Mutating a nanobody against an archaeal ASCH domain protein

The target, an ASCH domain-containing protein from Archaea: MRFDVECVKQCLIEKGKVFTVRSYCLANANVYVDGVGICRRIRGFEVKQKSDLKKFVKLSGFGSVEEWWDKVSEFYGNKRKWLYLVKRL

The starting nanobody: QVQLQESGGGLVQAGGSLRLSCKASGITVSTYDMTWYRQAPGKERELVALIDSDGDTATVDSVKGRFTISRDNVQNTVYLEMNNLKPEDTAVYYCNADDVSTGEDYWGQGTQVTVSS

Predicted starting complex, target first:
Amino acid sequence: MRFDVECVKQCLIEKGKVFTVRSYCLANANVYVDGVGICRRIRGFEVKQKSDLKKFVKLSGFGSVEEWWDKVSEFYGNKRKWLYLVKRL
Amino acid sequence: QVQLQESGGGLVQAGGSLRLSCKASGITVSTYDMTWYRQAPGKERELVALIDSDGDTATVDSVKGRFTISRDNVQNTVYLEMNNLKPEDTAVYYCNADDVSTGEDYWGQGTQVTVSS
Repeated sequence: MRFDVECVKQCLIEKGKVFTVRSYCLANANVYVDGVGICRRIRGFEVKQKSDLKKFVKLSGFGSVEEWWDKVSEFYGNKRKWLYLVKRL
Repeated sequence: QVQLQESGGGLVQAGGSLRLSCKASGITVSTYDMTWYRQAPGKERELVALIDSDGDTATVDSVKGRFTISRDNVQNTVYLEMNNLKPEDTAVYYCNADDVSTGEDYWGQGTQVTVSS
């Protein structure tokens, strides 16, 4: 599982878990994260709008839901998106 | 109000066994990511084992084959069965519930496990 946004990866390293958004609907799995090791990826729900992310900001690596949504929109545009919890094993 | 209450800790000799319980109220354990953590004195809290809402489990390598996480949905309780205990397993063990739909998490108060050599 790749983390291209450094603040998200740093949150996983420092706090042991992070909420992140991907454009694929994936089953729960053990995944390797480069620079971190083996993690558990747990599927949440489909993200349809910025406000869906508001409650998760403190464990996203971003300073605000606006900053997070801007990055999500840059990567995924109008594609379907899902929230994931990633926990370091 | 959500409460997680750990029990089953204690003093045990090396090679012994314990079963920890985490009884939940205010949430349904089968819909949460339920995790056992432990924290030894002077060390950071570390994940030990989890059971997710799909019922799939994961354990860290240091306890693989010795510790088993399970849950009883009727009793609304999560268990950590610990076998072949070692002094290195001495820690306070915490139950944690993560709600991936809301981003909220909950913690129990912890239960002490002490393994004597």

The site lies mainly on the target's strands, where basic Lys17, Arg40 and Lys87 sit among nonpolar Ile42, Phe45 and Leu85. In the starting nanobody, CDR3 reaches Lys17, Lys87 and Leu85, CDR1 meets Ile42 and Lys87, CDR2 faces Asn28 and Arg40, and the framework rests against Leu89. Residues are numbered sequentially along each chain, not by an antibody scheme.

All structures and binding changes here are a computer model's predictions rather than observations. Each variant is built on and compared with the reference, the best design so far, and its mutations are discarded unless it improves on that design.

The first mutation, N96E in CDR3, probably brings a gain in affinity. Asn96 only grazes target Lys17 and Lys87, whereas the longer, negatively charged glutamate forms salt bridges with both. These apparently outweigh the loss of the bridge between binder Asp33 and Lys87. The variant becomes the reference.

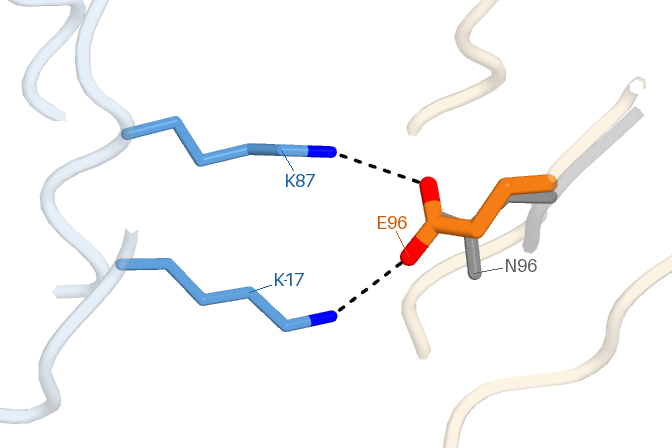
N96E beside target Lys17 and Lys87, with the old side chain gray, the new one orange and the target's residues blue. These views use one predicted model apiece and draw its polar contacts as dashes; a bond that most other predictions lack is treated as absent in the text.

Against this reference, D98K ranks far lower for predicted binding. Asp98, also in CDR3, pairs with the same two lysines and lies against target Leu85. The variant has no reliable bound structure, plausibly because it replaces attraction with repulsion between positive charges.

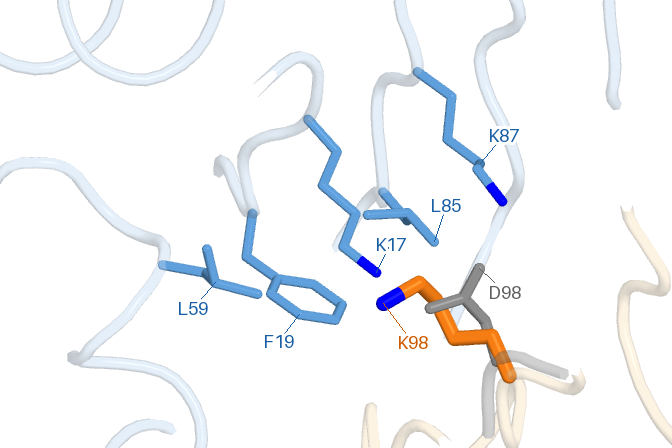
D98K laid onto the earlier design's pose, near target Lys17, Leu85 and Lys87.

With E96Y, the predicted interaction is much worse than the reference's, and the model cannot place the nanobody with confidence. Tyrosine is bulky and neutral, so it cannot keep the glutamate's two salt bridges and may crowd the lysines.

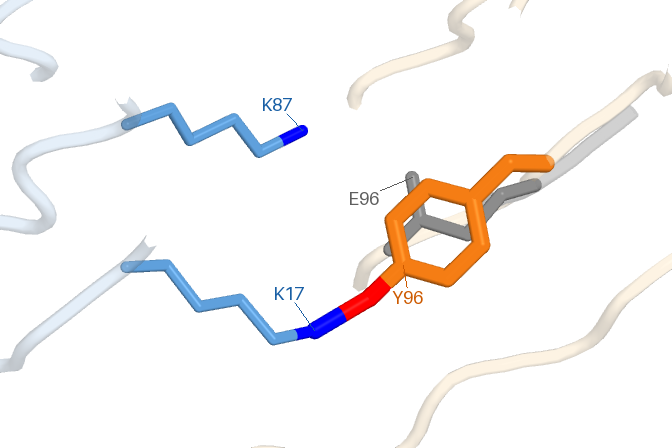
E96Y with target Lys17 and Lys87.

In the T35W variant, modelled recognition of the target is far poorer. Thr35 in CDR1 hydrogen bonds to target Lys87. Tryptophan removes the hydroxyl and probably needs more room than is available; no dependable complex emerges.

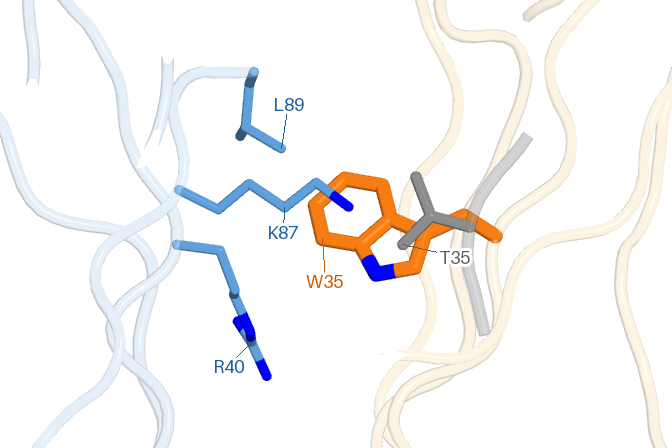
T35W with target Arg40, Lys87 and Leu89.

Together, D33Y, D56L and D105K seem to hurt predicted binding badly. In the reference, Asp33 contacts target Ile42, Asp56 brushes Arg40, and Asp105 in CDR3 pairs with Lys17. The variant's placement is uncertain. Removing three acids and adding a lysine probably suits this basic surface poorly, though no single mutation can be blamed.

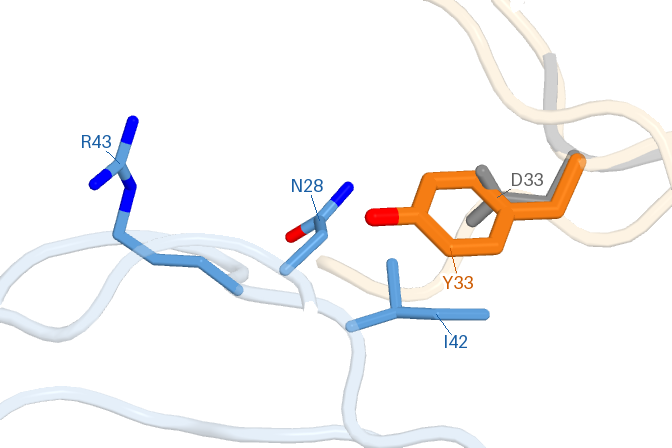
D33Y laid onto the earlier design's pose, near target Asn28, Ile42 and Arg43.

The CDR3 combination E96Q, D98A and G103T probably causes a large loss of affinity, and gives no trustworthy binding mode. It neutralizes both acids that bridge target Lys17 and Lys87, a likely explanation. However, it also enlarges Gly103, which sits lightly against target Phe19 and Phe56, and the effects cannot be separated.

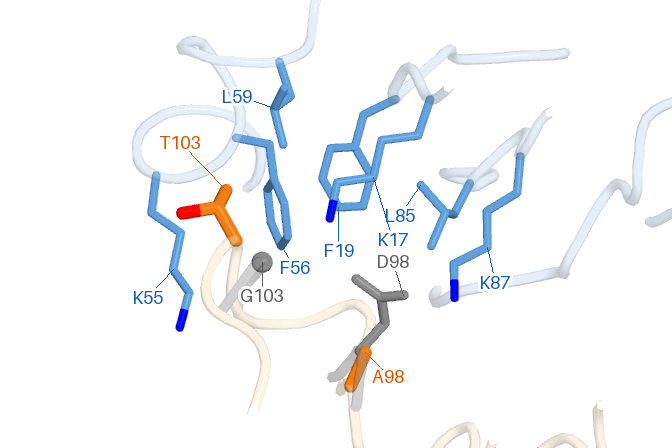
G103T and D98A with target Lys17, Phe19, Phe56, Leu85 and Lys87.

G103W alone ranks below the reference for predicted binding. Where glycine makes only glancing contact, tryptophan lies against target Phe19, Gly44, Phe56 and Leu85. The added contact does not explain the loss. Glycine allows backbone angles that other residues resist, so the loop may depend on its flexibility or small size.

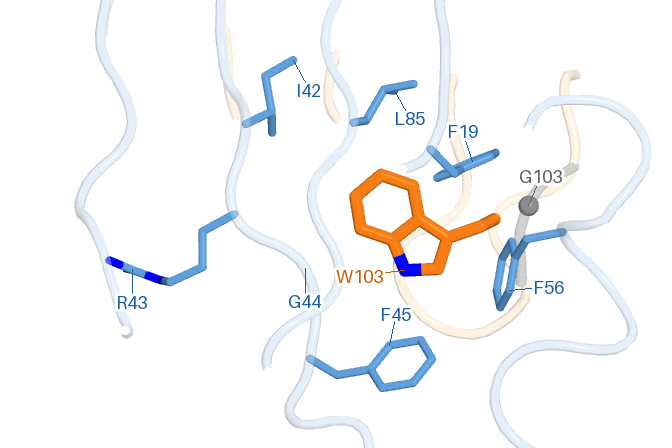
G103W with target Phe19, Gly44, Phe56 and Leu85.

With D33E in CDR1, the predicted interaction is better than the reference's. Both aspartate and glutamate rest against target Ile42, so the contacts offer no clear reason. The extra methylene group may improve the fit while preserving the charge. Glu33 joins Glu96 in the reference.

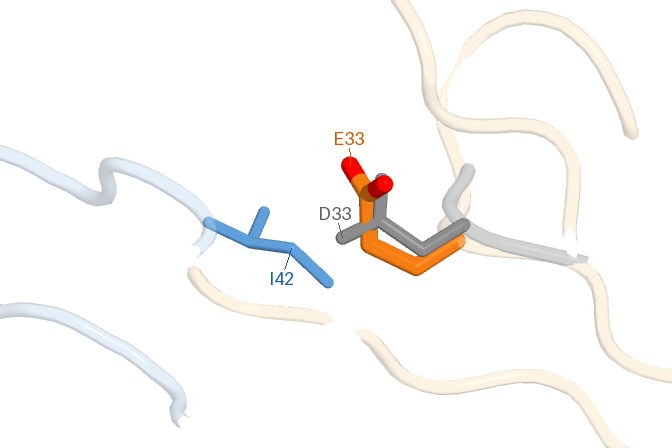
D33E beside target Ile42.

In the T35I variant, recognition is predicted to be much poorer. Isoleucine touches target Lys87 but cannot hydrogen bond to it. Elsewhere, binder Asp54 gains a hydrogen bond to Asn28 and Asp56 a salt bridge to Arg40, while Leu47, Asp98 and Val100 lose their packing against Lys87, Leu85 and Gly44, respectively. Taken with T35W, this suggests that position 35 needs a small polar partner for the lysine.

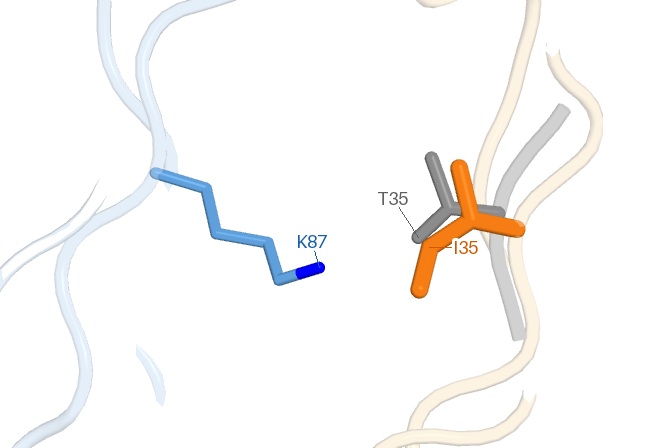
T35I beside target Lys87.

The CDR2 set L50S, D54L and T57I appears very damaging to predicted binding, leaving the complex ill defined. In the reference, Leu50 lies against target Arg40, while Asp54 and Thr57 only skim Asn28 and Arg40, respectively. Shortening Leu50 may remove support for the arginine, but the two new hydrophobic residues could also contribute.

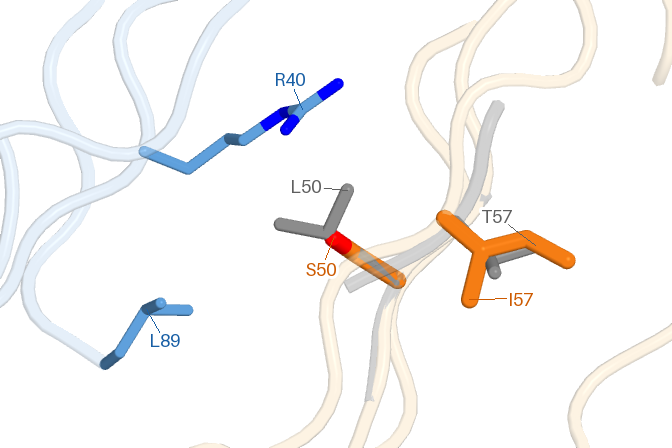
L50S and T57I laid onto the earlier design's pose, near target Arg40 and Leu89.

Combining D54A, D56Q and S101Y probably yields a gain in affinity. Ala54 gives up a marginal contact with target Asn28, and Gln56 hydrogen bonds to Arg40, which the aspartate hardly reached. In CDR3, Tyr101 settles against target Phe45, where serine only brushed Phe45 and Phe56. Either new contact could help, but this variant cannot apportion the credit. All three mutations enter the reference.

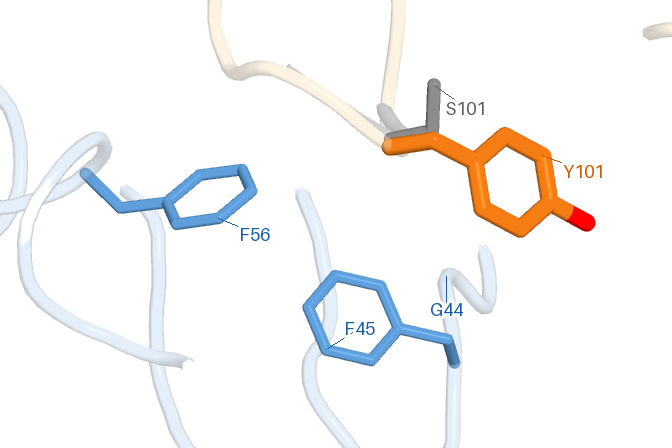
S101Y with target Gly44, Phe45 and Phe56.

Measured by predicted binding, G103N ranks far below the new reference. Unlike glycine, asparagine packs against target Phe19 and Phe56 and hydrogen bonds to the backbone of Lys55. Meanwhile, framework Tyr37 loses its hydrogen bond to target Lys87. As with tryptophan, a side chain here adds local contacts but may disturb how the nanobody sits.

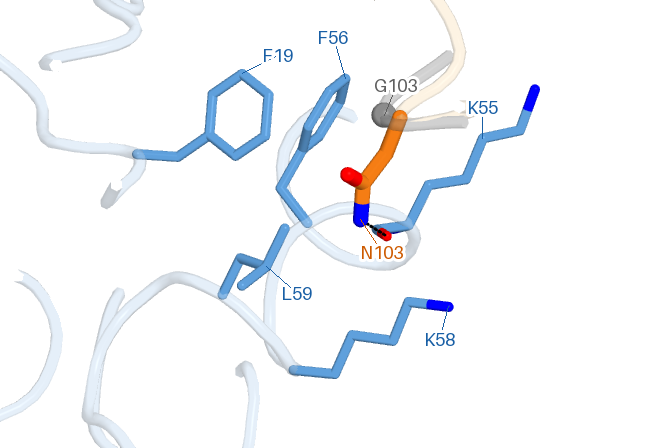
G103N with target Phe19, Lys55 and Phe56.

With Y101N, the predicted interaction is about equal to the reference's. Asparagine gives up the packing against target Phe45 and only grazes Phe45 and Phe56. The aromatic contact therefore seems dispensable, and the earlier gain may owe more to the CDR2 mutations. The reference keeps Tyr101.

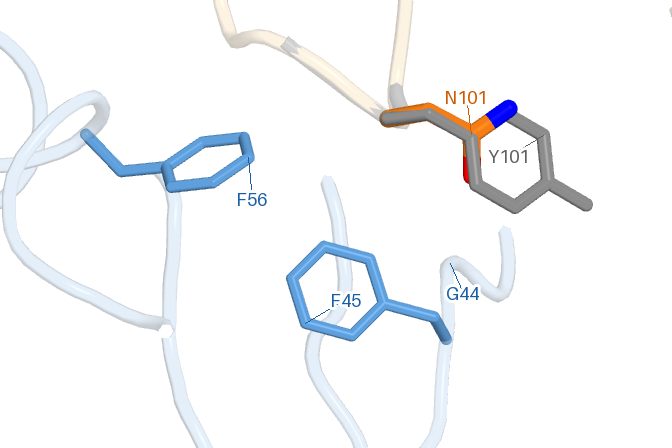
Y101N with target Gly44, Phe45 and Phe56.

In the variant carrying E33M, E96G and T102I, modelled recognition is far poorer, with no convincing bound arrangement. The mutations replace Glu33 beside target Ile42, remove Glu96 from Lys17 and Lys87, and alter Thr102 at the edge of Lys55 and Phe56. Losing the Glu96 salt bridges is a likely cause, though it is not isolated here.

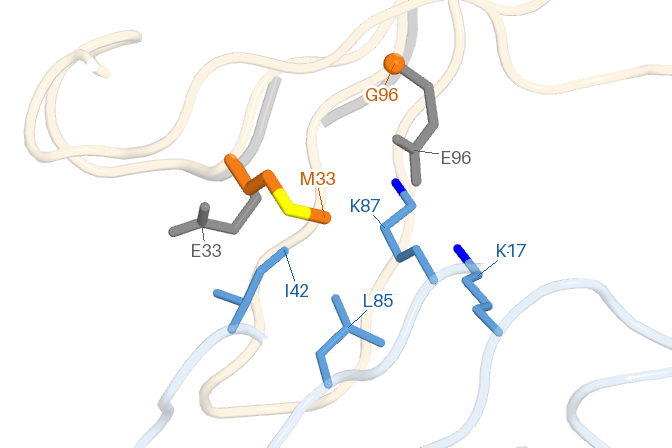
E33M and E96G laid onto the earlier design's pose, near target Lys17, Ile42, Leu85 and Lys87.

L50F, D98V and Y101T together seem to weaken predicted binding greatly, and the nanobody's position is again unresolved. They enlarge the residue against target Arg40, remove an acid from Lys17 and Lys87, and take the ring away from Phe45. Since position 101 tolerates asparagine, suspicion falls more on the other two.

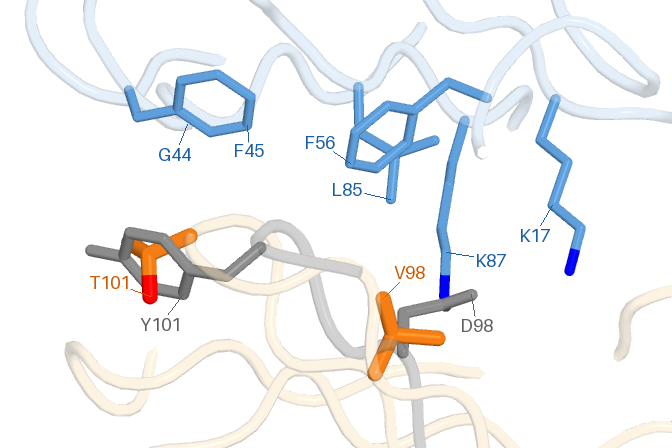
D98V and Y101T with target Lys17, Phe45, Leu85 and Lys87.

The set E33M, V100L and D105G probably brings a large loss of affinity. Met33 extends its position's contacts from target Ile42 to Leu85 and Lys87. Leu100 keeps the valine's contact with Leu85 but trades Gly44 for Ile42, and Gly105 abandons the salt bridge to Lys17. The added nonpolar contact apparently cannot compensate for two lost acids, although the larger residue at 100 may also fit less well.

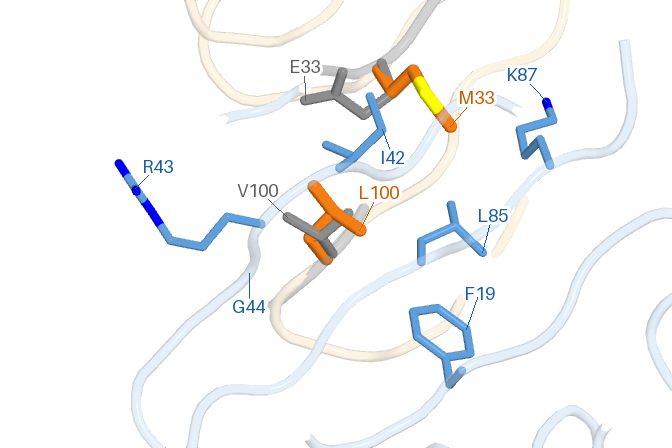
V100L and E33M with target Ile42, Gly44, Leu85 and Lys87.

Compared with the reference, the E33Q, Y101F and D105W variant ranks much lower for predicted binding. Gln33 still meets target Ile42, and Phe101 still meets Phe45. Trp105 exchanges the Lys17 salt bridge for packing against target Leu59. With the other contacts preserved, the lost bridge is a natural suspect, but neutralizing position 33 may matter too.

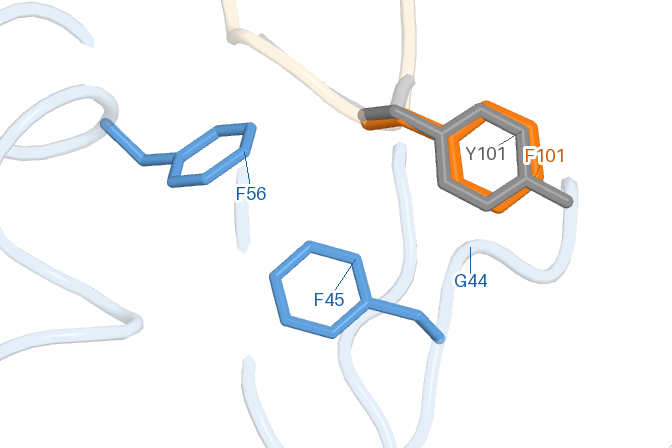
Y101F with target Gly44, Phe45 and Phe56.

The best design overall carries D33E, D54A, D56Q, N96E and S101Y. It is predicted to bind far better than the starting nanobody, with moderate confidence in the modelled interface.

Its sequence is: QVQLQESGGGLVQAGGSLRLSCKASGITVSTYEMTWYRQAPGKERELVALIDSAGQTATVDSVKGRFTISRDNVQNTVYLEMNNLKPEDTAVYYCEADDVYTGEDYWGQGTQVTVSS

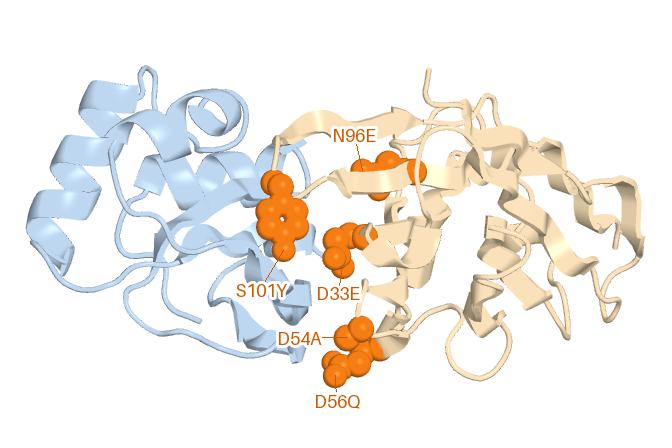
The final complex, with the target pale blue, the nanobody pale orange and the side chains that differ from the start as orange spheres.

Above all, the predictions favor a binder that surrounds target Lys17 and Lys87 with acids and hydrogen bond partners. Binder Glu96 and Asp98 pair with both lysines, Asp105 pairs with Lys17, and the hydroxyls of Thr35 and Tyr37 hold Lys87. Glutamate is preferred to aspartate at position 33, beside target Ile42. At target Arg40, the favored design uses Asp52 for charge, Gln56 for a hydrogen bond and Leu50 for packing. Modest nonpolar side chains complete the interface, with Val100 against target Gly44 and Leu85, and Leu47, Ala58 and Val60 against Leu89. Position 101 accepts either tyrosine or asparagine.

The predictions argue against removing or reversing the CDR3 negative charges, putting a bulky or nonpolar residue at position 35, and replacing Gly103. On this surface, extra contact tends not to repay the loss of a polar interaction with the two lysines.